The target is subunit S of a bacterial type I restriction-modification system, possibly a single domain of it.

Target sequence: MVTEKQIKRCNAQLLFASNIRRIRLEKGFTQERVAELADLHTNYVSSVERGERNISICNIERIAFALDVPMSRLLEAV

Starting antibody Fv, numbered sequentially along each chain: VH: EVKLVESGPELKKPGETVKISCKASGFTSTKADMNWVKQAPGKGLKWMGWIFLGDGNPTYADDFKGRFAFSLETSASTAYLQINNLKNEDTATYFCARRVFGRDRSVYWGQGTTLTVSS VL: DIVMTQAPATLSVTPGDRVSLSCRASQSIKDSLYWYQQKSHESPRLLLKYGSELESGIPSRFSGSGSGSDFTLTINSVEPEDVGMYYCQNTYGAIHTFGGGTKLEIK

Co-folded model of the target and the binder:
Amino acid sequence: MVTEKQIKRCNAQLLFASNIRRIRLEKGFTQERVAELADLHTNYVSSVERGERNISICNIERIAFALDVPMSRLLEAV
Amino acid sequence: EVKLVESGPELKKPGETVKISCKASGFTSTKADMNWVKQAPGKGLKWMGWIFLGDGNPTYADDFKGRFAFSLETSASTAYLQINNLKNEDTATYFCARRVFGRDRSVYWGQGTTLTVSS
Amino acid sequence: DIVMTQAPATLSVTPGDRVSLSCRASQSIKDSLYWYQQKSHESPRLLLKYGSELESGIPSRFSGSGSGSDFTLTINSVEPEDVGMYYCQNTYGAIHTFGGGTKLEIK
């Protein structure tokens, strides 16, 4: 049995971080623009892109809306 | 009742400048960009670019880099398209289109501004 | 830039027909596609988002399918009021190109 303290950064966090950074750059958006469109702080978006956040499903939705893509695209294997 | 109202028809000569306005009313969200779209007589839609309402930074399609400028007057809820050094091929209808982000995402269009450039 | 190709250029139909309009992207755009209708002397009207999500207020006879590089707009039973031009637009990246359009007309 693994305690929650032994669960570090999971593959989903890294996959999500990579996907939003790639999509954001493809669209020509700054982290500031994504944060504004998603009602998040820029520092939060930055930390998510570094894979440092276990992001909530509601914040996934906010970022998907900000990037104008379906939520599913943020979790696709690349 | 959201609404985009563009300025009226323009008749110009080559070499002149035109500034087309697009006034927004009824929108509850400013999380949007304003797009400009050209439609030459009898032709299809051609995307010119956008300007983000949040910071006023424009993005232009390659064919519209140079003589074309997008700007905002946020206090008047108005976006502008300026075309310098007008040419005959600028004769077209110009639409503004507001892309709203978020849960209520959609695209709203102005009625179009007809520009005629002739000598 | 991603090139959007629409076919056919003109589609002549009888009311009640089921019709399909094609839109093809020069590379995968995933599901980043909008569909518009433009009637004569009018502004375009948004029909579908993400290739298949129906815009509020659009009749259910309109539907969209496809992803990647091949997309289809289907009108299940064409009505006379559907006459006009239909455009697809990619929204995948920073440059949002339109297709050349398909003209729908009644025989």

All structures and binding outcomes here are computed predictions, and none comes from an experiment.

## Candidate 1

Q: What does heavy-chain F101Y + light-chain S32D do?

A: Predicted affinity rises, and this becomes the parent sequence. In CDR-H3, Y101 keeps phenylalanine's contacts with target L37 and D68, leaves target F29, and hydrogen-bonds to target R33. In CDR-L1, D32 turns serine's hydrogen bond with target R73 into a salt bridge. Light-chain D31 and Y92 lose some packing. Both edits plausibly suit the target's arginines, but neither is tested alone.

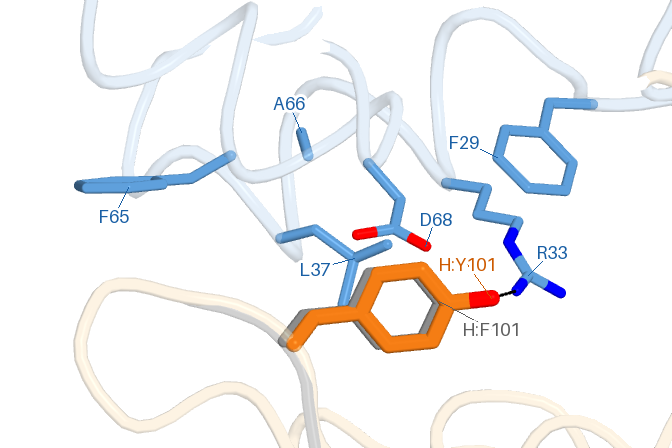
Heavy-chain F101Y near target F29, R33, L37 and D68, with the old side chain gray, the new one orange and target residues blue. Dashes in these pictures mark polar contacts in a single prediction; the text counts only contacts that most of the models share.

## Candidate 2

Q: How does light-chain K30D fare?

A: Predicted affinity falls sharply. K30 lies against target R73 and forms a salt bridge with target E76. With aspartate, the complex cannot be modelled reliably. Reversing the charge probably replaces attraction to E76 with repulsion.

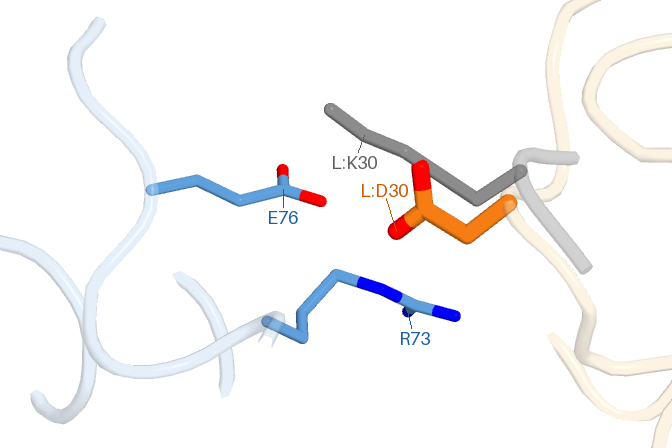
Light-chain K30D, overlaid on the parent's pose, with target R73 and E76.

## Candidate 3

Q: What about light-chain K30S + D32I?

A: The pair underperforms in silico. S30 still touches target R73 but loses the bridge to target E76. I32 trades its bridge to R73 for packing against target V69 and R73. Nonpolar contact seems a poor substitute for charge pairing here, though either edit could be responsible.

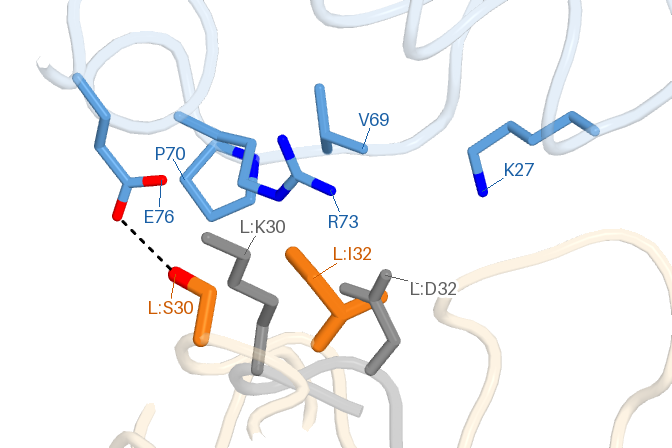
Light-chain K30S + D32I with target V69, R73 and E76.

## Candidate 4

Q: What follows from heavy-chain F52W + light-chain Y92T?

A: Predicted affinity decreases steeply. In the parent sequence, F52 of CDR-H2 rests on target helix residues R33, E36 and L37, while Y92 of CDR-L3 makes a backbone hydrogen bond to target K27. The candidate has no trustworthy binding mode. Tryptophan may be too bulky, but the two effects cannot be separated.

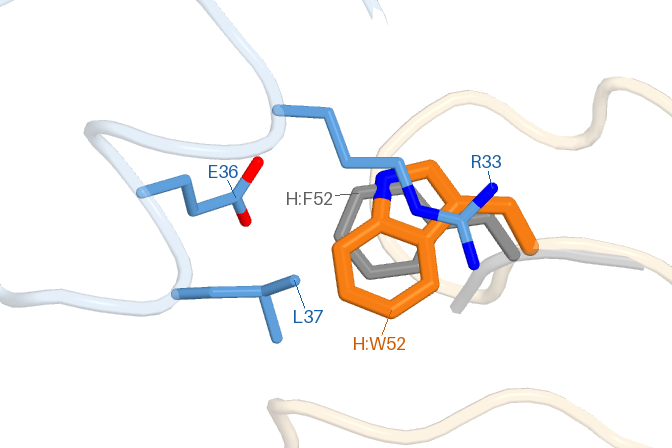
Heavy-chain F52W with target R33, E36 and L37.

## Candidate 5

Q: And heavy-chain F52V on its own?

A: It is predicted to weaken binding greatly. Valine reaches target R33 but no longer packs against E36 or L37. A new hydrogen bond from heavy-chain K31 to the backbone of target E36 does not compensate. This single edit suggests that the helix needs the phenyl ring's broad cover.

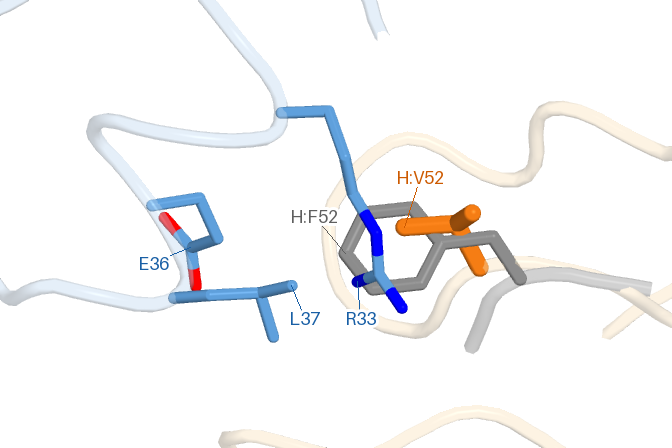
Heavy-chain F52V beside target R33, E36 and L37.

## Candidate 6

Q: Where does heavy-chain R99Y lead?

A: Predicted affinity falls. R99 in CDR-H3 forms a salt bridge with D68 in a target loop, whereas tyrosine finds no lasting contact. That aspartate appears to need a positive partner.

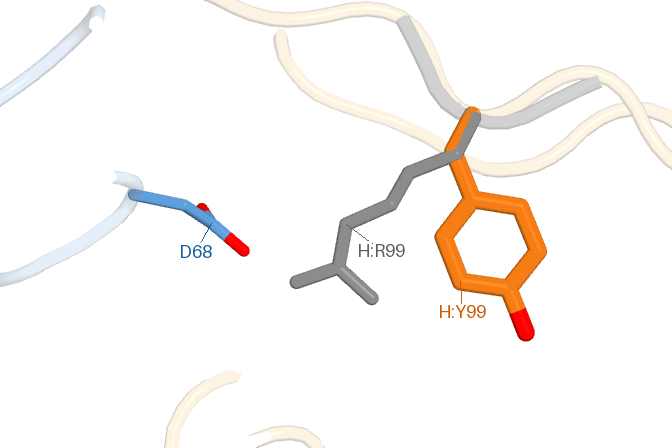
Heavy-chain R99Y with target D68.

## Candidate 7

Q: How does heavy-chain K31S + light-chain Y92F compare?

A: It underperforms badly in silico. K31 in CDR-H1 lies on target L37 and bridges to target D39, but the short, neutral serine only grazes E36 and L37. F92 loses the backbone hydrogen bond to target K27, and light-chain A94 also stops packing there. Both chains give up contacts, so the blame may be shared.

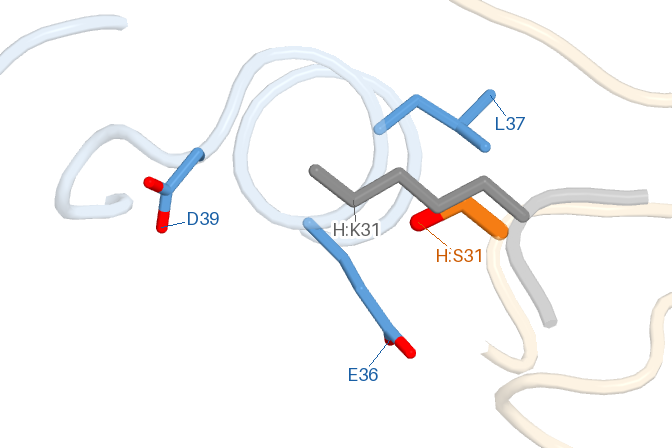
Heavy-chain K31S with target E36, L37 and D39.

## Candidate 8

Q: What happens with heavy-chain R99S + Y101T + light-chain Y92F?

A: Predicted affinity drops a long way, and the antibody's placement becomes uncertain. S99 lacks the charge that pairs with target D68, and T101 lacks the ring that spans target L37 and D68. Shrinking both probably strips CDR-H3 of its grip. The effect of F92, at a position that bonds to target K27, is unresolved.

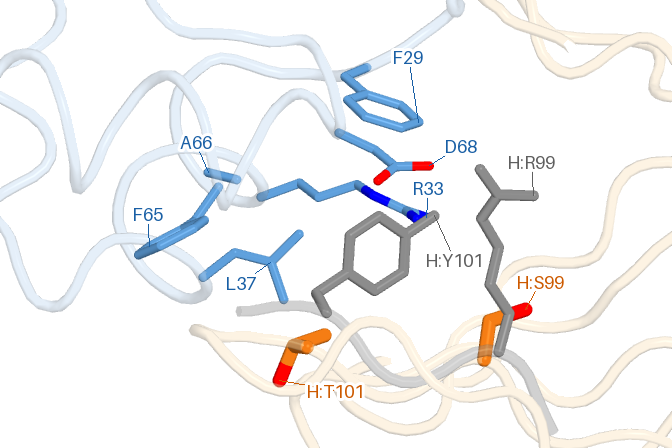
Heavy-chain R99S + Y101T, overlaid on the parent's pose, with target R33, L37 and D68.

## Candidate 9

Q: What does heavy-chain R99K change?

A: Predicted affinity increases, and K99 joins the parent sequence. Lysine retains the salt bridge with target D68 and also packs against it. Unlike tyrosine, it preserves the charge, and its slimmer tip may fit better than arginine's.

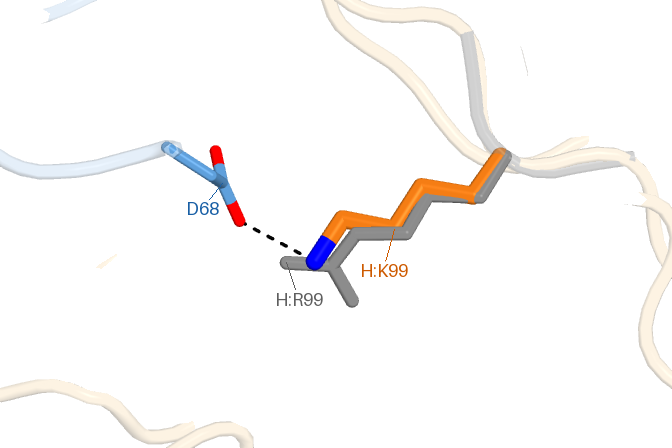
Heavy-chain R99K with target D68.

## Candidate 10

Q: What comes of heavy-chain G54S + light-chain K30S + Y92A?

A: Predicted affinity is about level, so the parent sequence stays. In CDR-H2, glycine only brushes target E36, whereas S54 packs against it and hydrogen-bonds to it. Heavy-chain K31 also engages E36, and light-chain D31 regains target P70. However, S30 loses the bridge to target E76, and light-chain A94 loses its contacts with target E26 and K27. Position 92 makes only glancing contact before and after. Gains and losses may cancel.

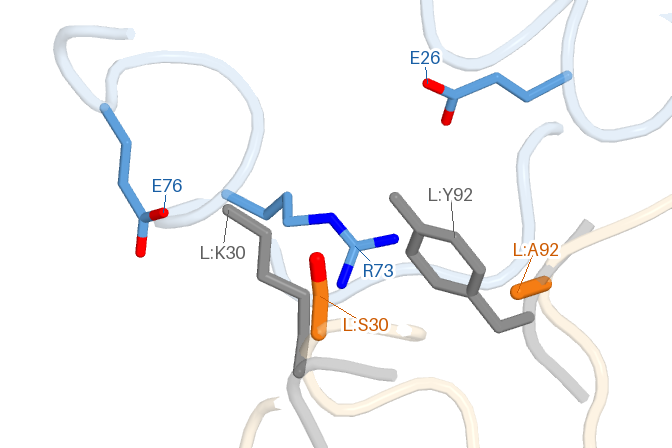
Light-chain K30S + Y92A with target E26, R73 and E76.

## Candidate 11

Q: How about heavy-chain F52L + Y101M + light-chain G93P?

A: The combination is predicted to weaken binding severely. L52 keeps target R33 and L37 but misses E36. M101 keeps L37 but loses D68 and the hydrogen bond to R33. Like glycine, P93 only skims target E26 and K27, yet light-chain T91 and A94 lose their backbone hydrogen bonds there, perhaps because proline reshapes CDR-L3. Any of these changes could contribute.

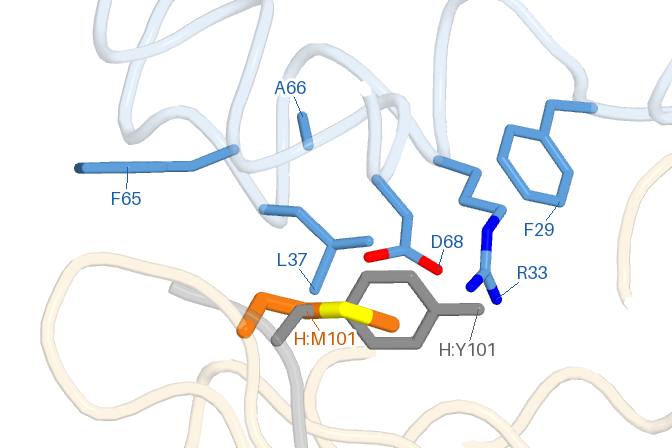
Heavy-chain Y101M with target R33, L37 and D68.

## Candidate 12

Q: What is the effect of heavy-chain A32F + Y101R?

A: Predicted affinity decreases greatly. F32 loses alanine's faint contact with target L37. R101 still touches L37 but turns from target R33 and D68 to F65 and A66, hydrogen-bonding to the A66 backbone. Heavy-chain K31 and D33 lose their bridges to target D39 and R33, respectively. The larger residue at 32 may distort CDR-H1, and R101 may be repelled by R33.

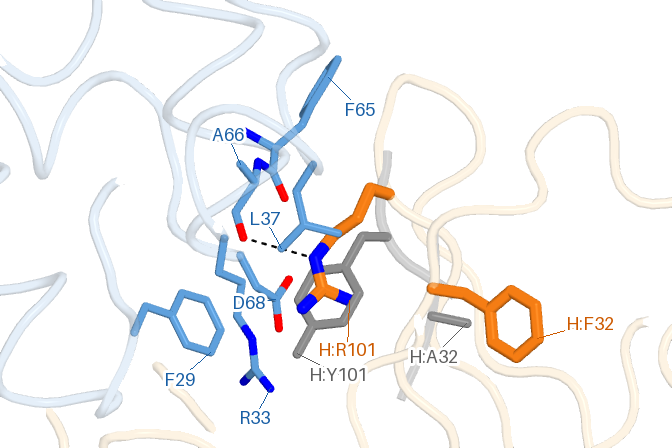
Heavy-chain A32F + Y101R with target R33, L37, F65 and A66.

## Candidate 13

Q: How does heavy-chain D33Y + F52K + G102V perform?

A: It underperforms by a wide margin in silico, with no dependable docking arrangement. Y33 removes the acid that pairs with target R33, and K52 replaces the ring beside that arginine with a like charge. V102 adds bulk where glycine just reaches target F65. The electrostatic mismatch is a plausible cause, though it is not isolated.

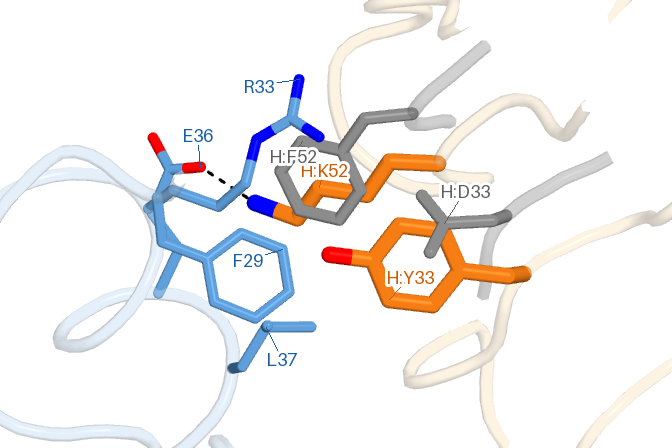
Heavy-chain D33Y + F52K with target R33, E36 and L37.

## Candidate 14

Q: What results from heavy-chain G54S + N57K + light-chain Y92A?

A: Predicted affinity rises, and all three edits enter the parent sequence. S54 again hydrogen-bonds to target E36, heavy-chain K31 engages E36 too, and light-chain D31 meets target P70. A92 stays marginal, and light-chain A94 again releases target E26 and K27.

This differs from candidate 10 only in adding K57 and keeping light-chain K30. Yet position 57 has no stable target contact with either residue, and K30 loses its bridge to target E76 anyway. The contacts do not explain the advantage, although the extra positive charge might matter.

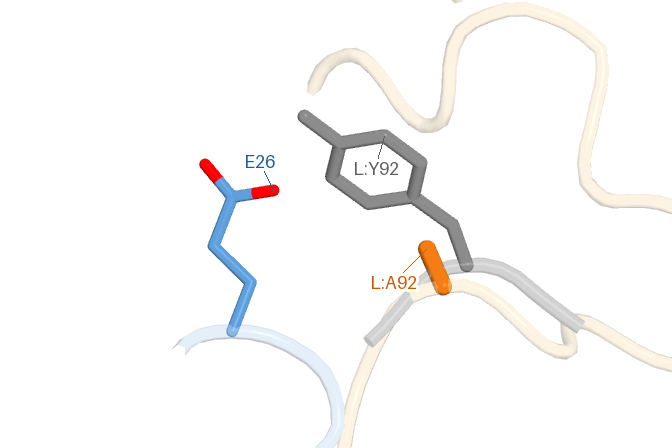
Light-chain Y92A with target E26.

## Candidate 15

Q: What does heavy-chain D104Y + light-chain D31T + E53T do?

A: Predicted affinity falls. D31 sits against target P70 and bridges to target R73, while threonine only grazes them. Heavy-chain S54 also loses its hydrogen bond to target E36. Positions 104 and 53 make no persistent contact before or after. Losing D31 is the most visible explanation, but the other edits could act indirectly.

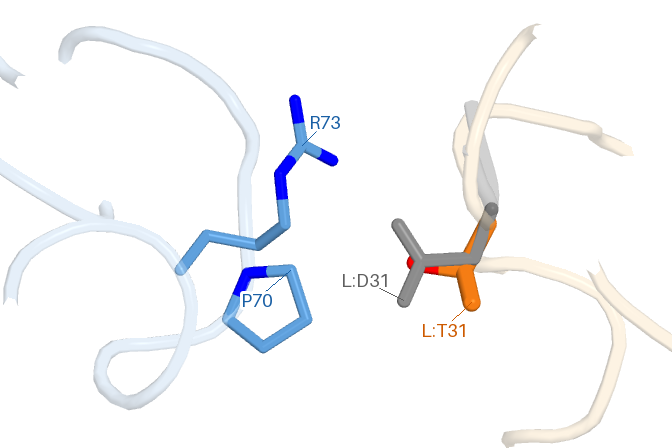
Light-chain D31T with target P70 and R73.

## The resulting design

Candidate 14 is the best overall, with a confidently modelled interface and far higher predicted affinity than the start. It carries heavy-chain G54S + N57K + R99K + F101Y and light-chain S32D + Y92A.

Final sequence: VH: EVKLVESGPELKKPGETVKISCKASGFTSTKADMNWVKQAPGKGLKWMGWIFLSDGKPTYADDFKGRFAFSLETSASTAYLQINNLKNEDTATYFCARKVYGRDRSVYWGQGTTLTVSS VL: DIVMTQAPATLSVTPGDRVSLSCRASQSIKDDLYWYQQKSHESPRLLLKYGSELESGIPSRFSGSGSGSDFTLTINSVEPEDVGMYYCQNTAGAIHTFGGGTKLEIK

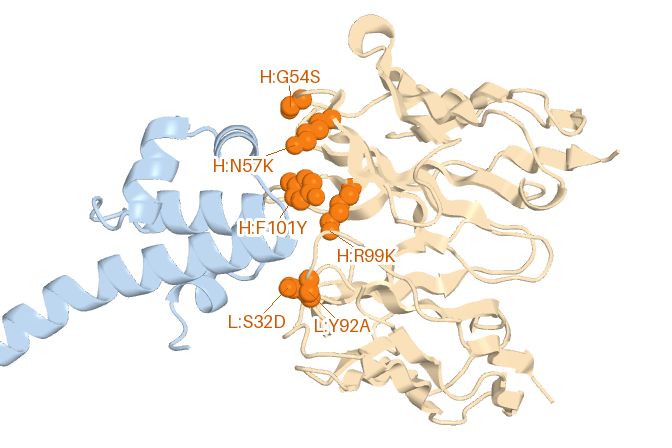
The final complex, with the target pale blue, the antibody pale orange and the changed side chains as orange spheres.

## What the target wants

On the target helix bearing R33, E36 and L37, the predictions favor aromatic cover with polar partners around it. Heavy-chain F52 and Y101 supply the rings, D33 pairs with target R33, S54 hydrogen-bonds to target E36, and K31 bridges target E36 and D39. Heavy-chain W50 and R103 cover target F29 and F65, though neither is varied.

At target D68, they favor a positive charge from heavy-chain 99, with lysine ahead of arginine, alongside hydrogen bonds from light-chain Y34 and Y50. At target R73, they favor acids at light-chain 31 and 32, with K30 alongside. Light-chain T91 holds target K27 through a backbone hydrogen bond, while position 92 tolerates alanine.

The clearest things to avoid, each from a single edit, are valine at heavy-chain 52, uncharged tyrosine at heavy-chain 99 and aspartate at light-chain 30. With less certainty, since the edits come in groups, the predictions also disfavor other replacements of heavy-chain F52, non-aromatic residues at heavy-chain 101, and removing the charges that face target R33, D39 and R73.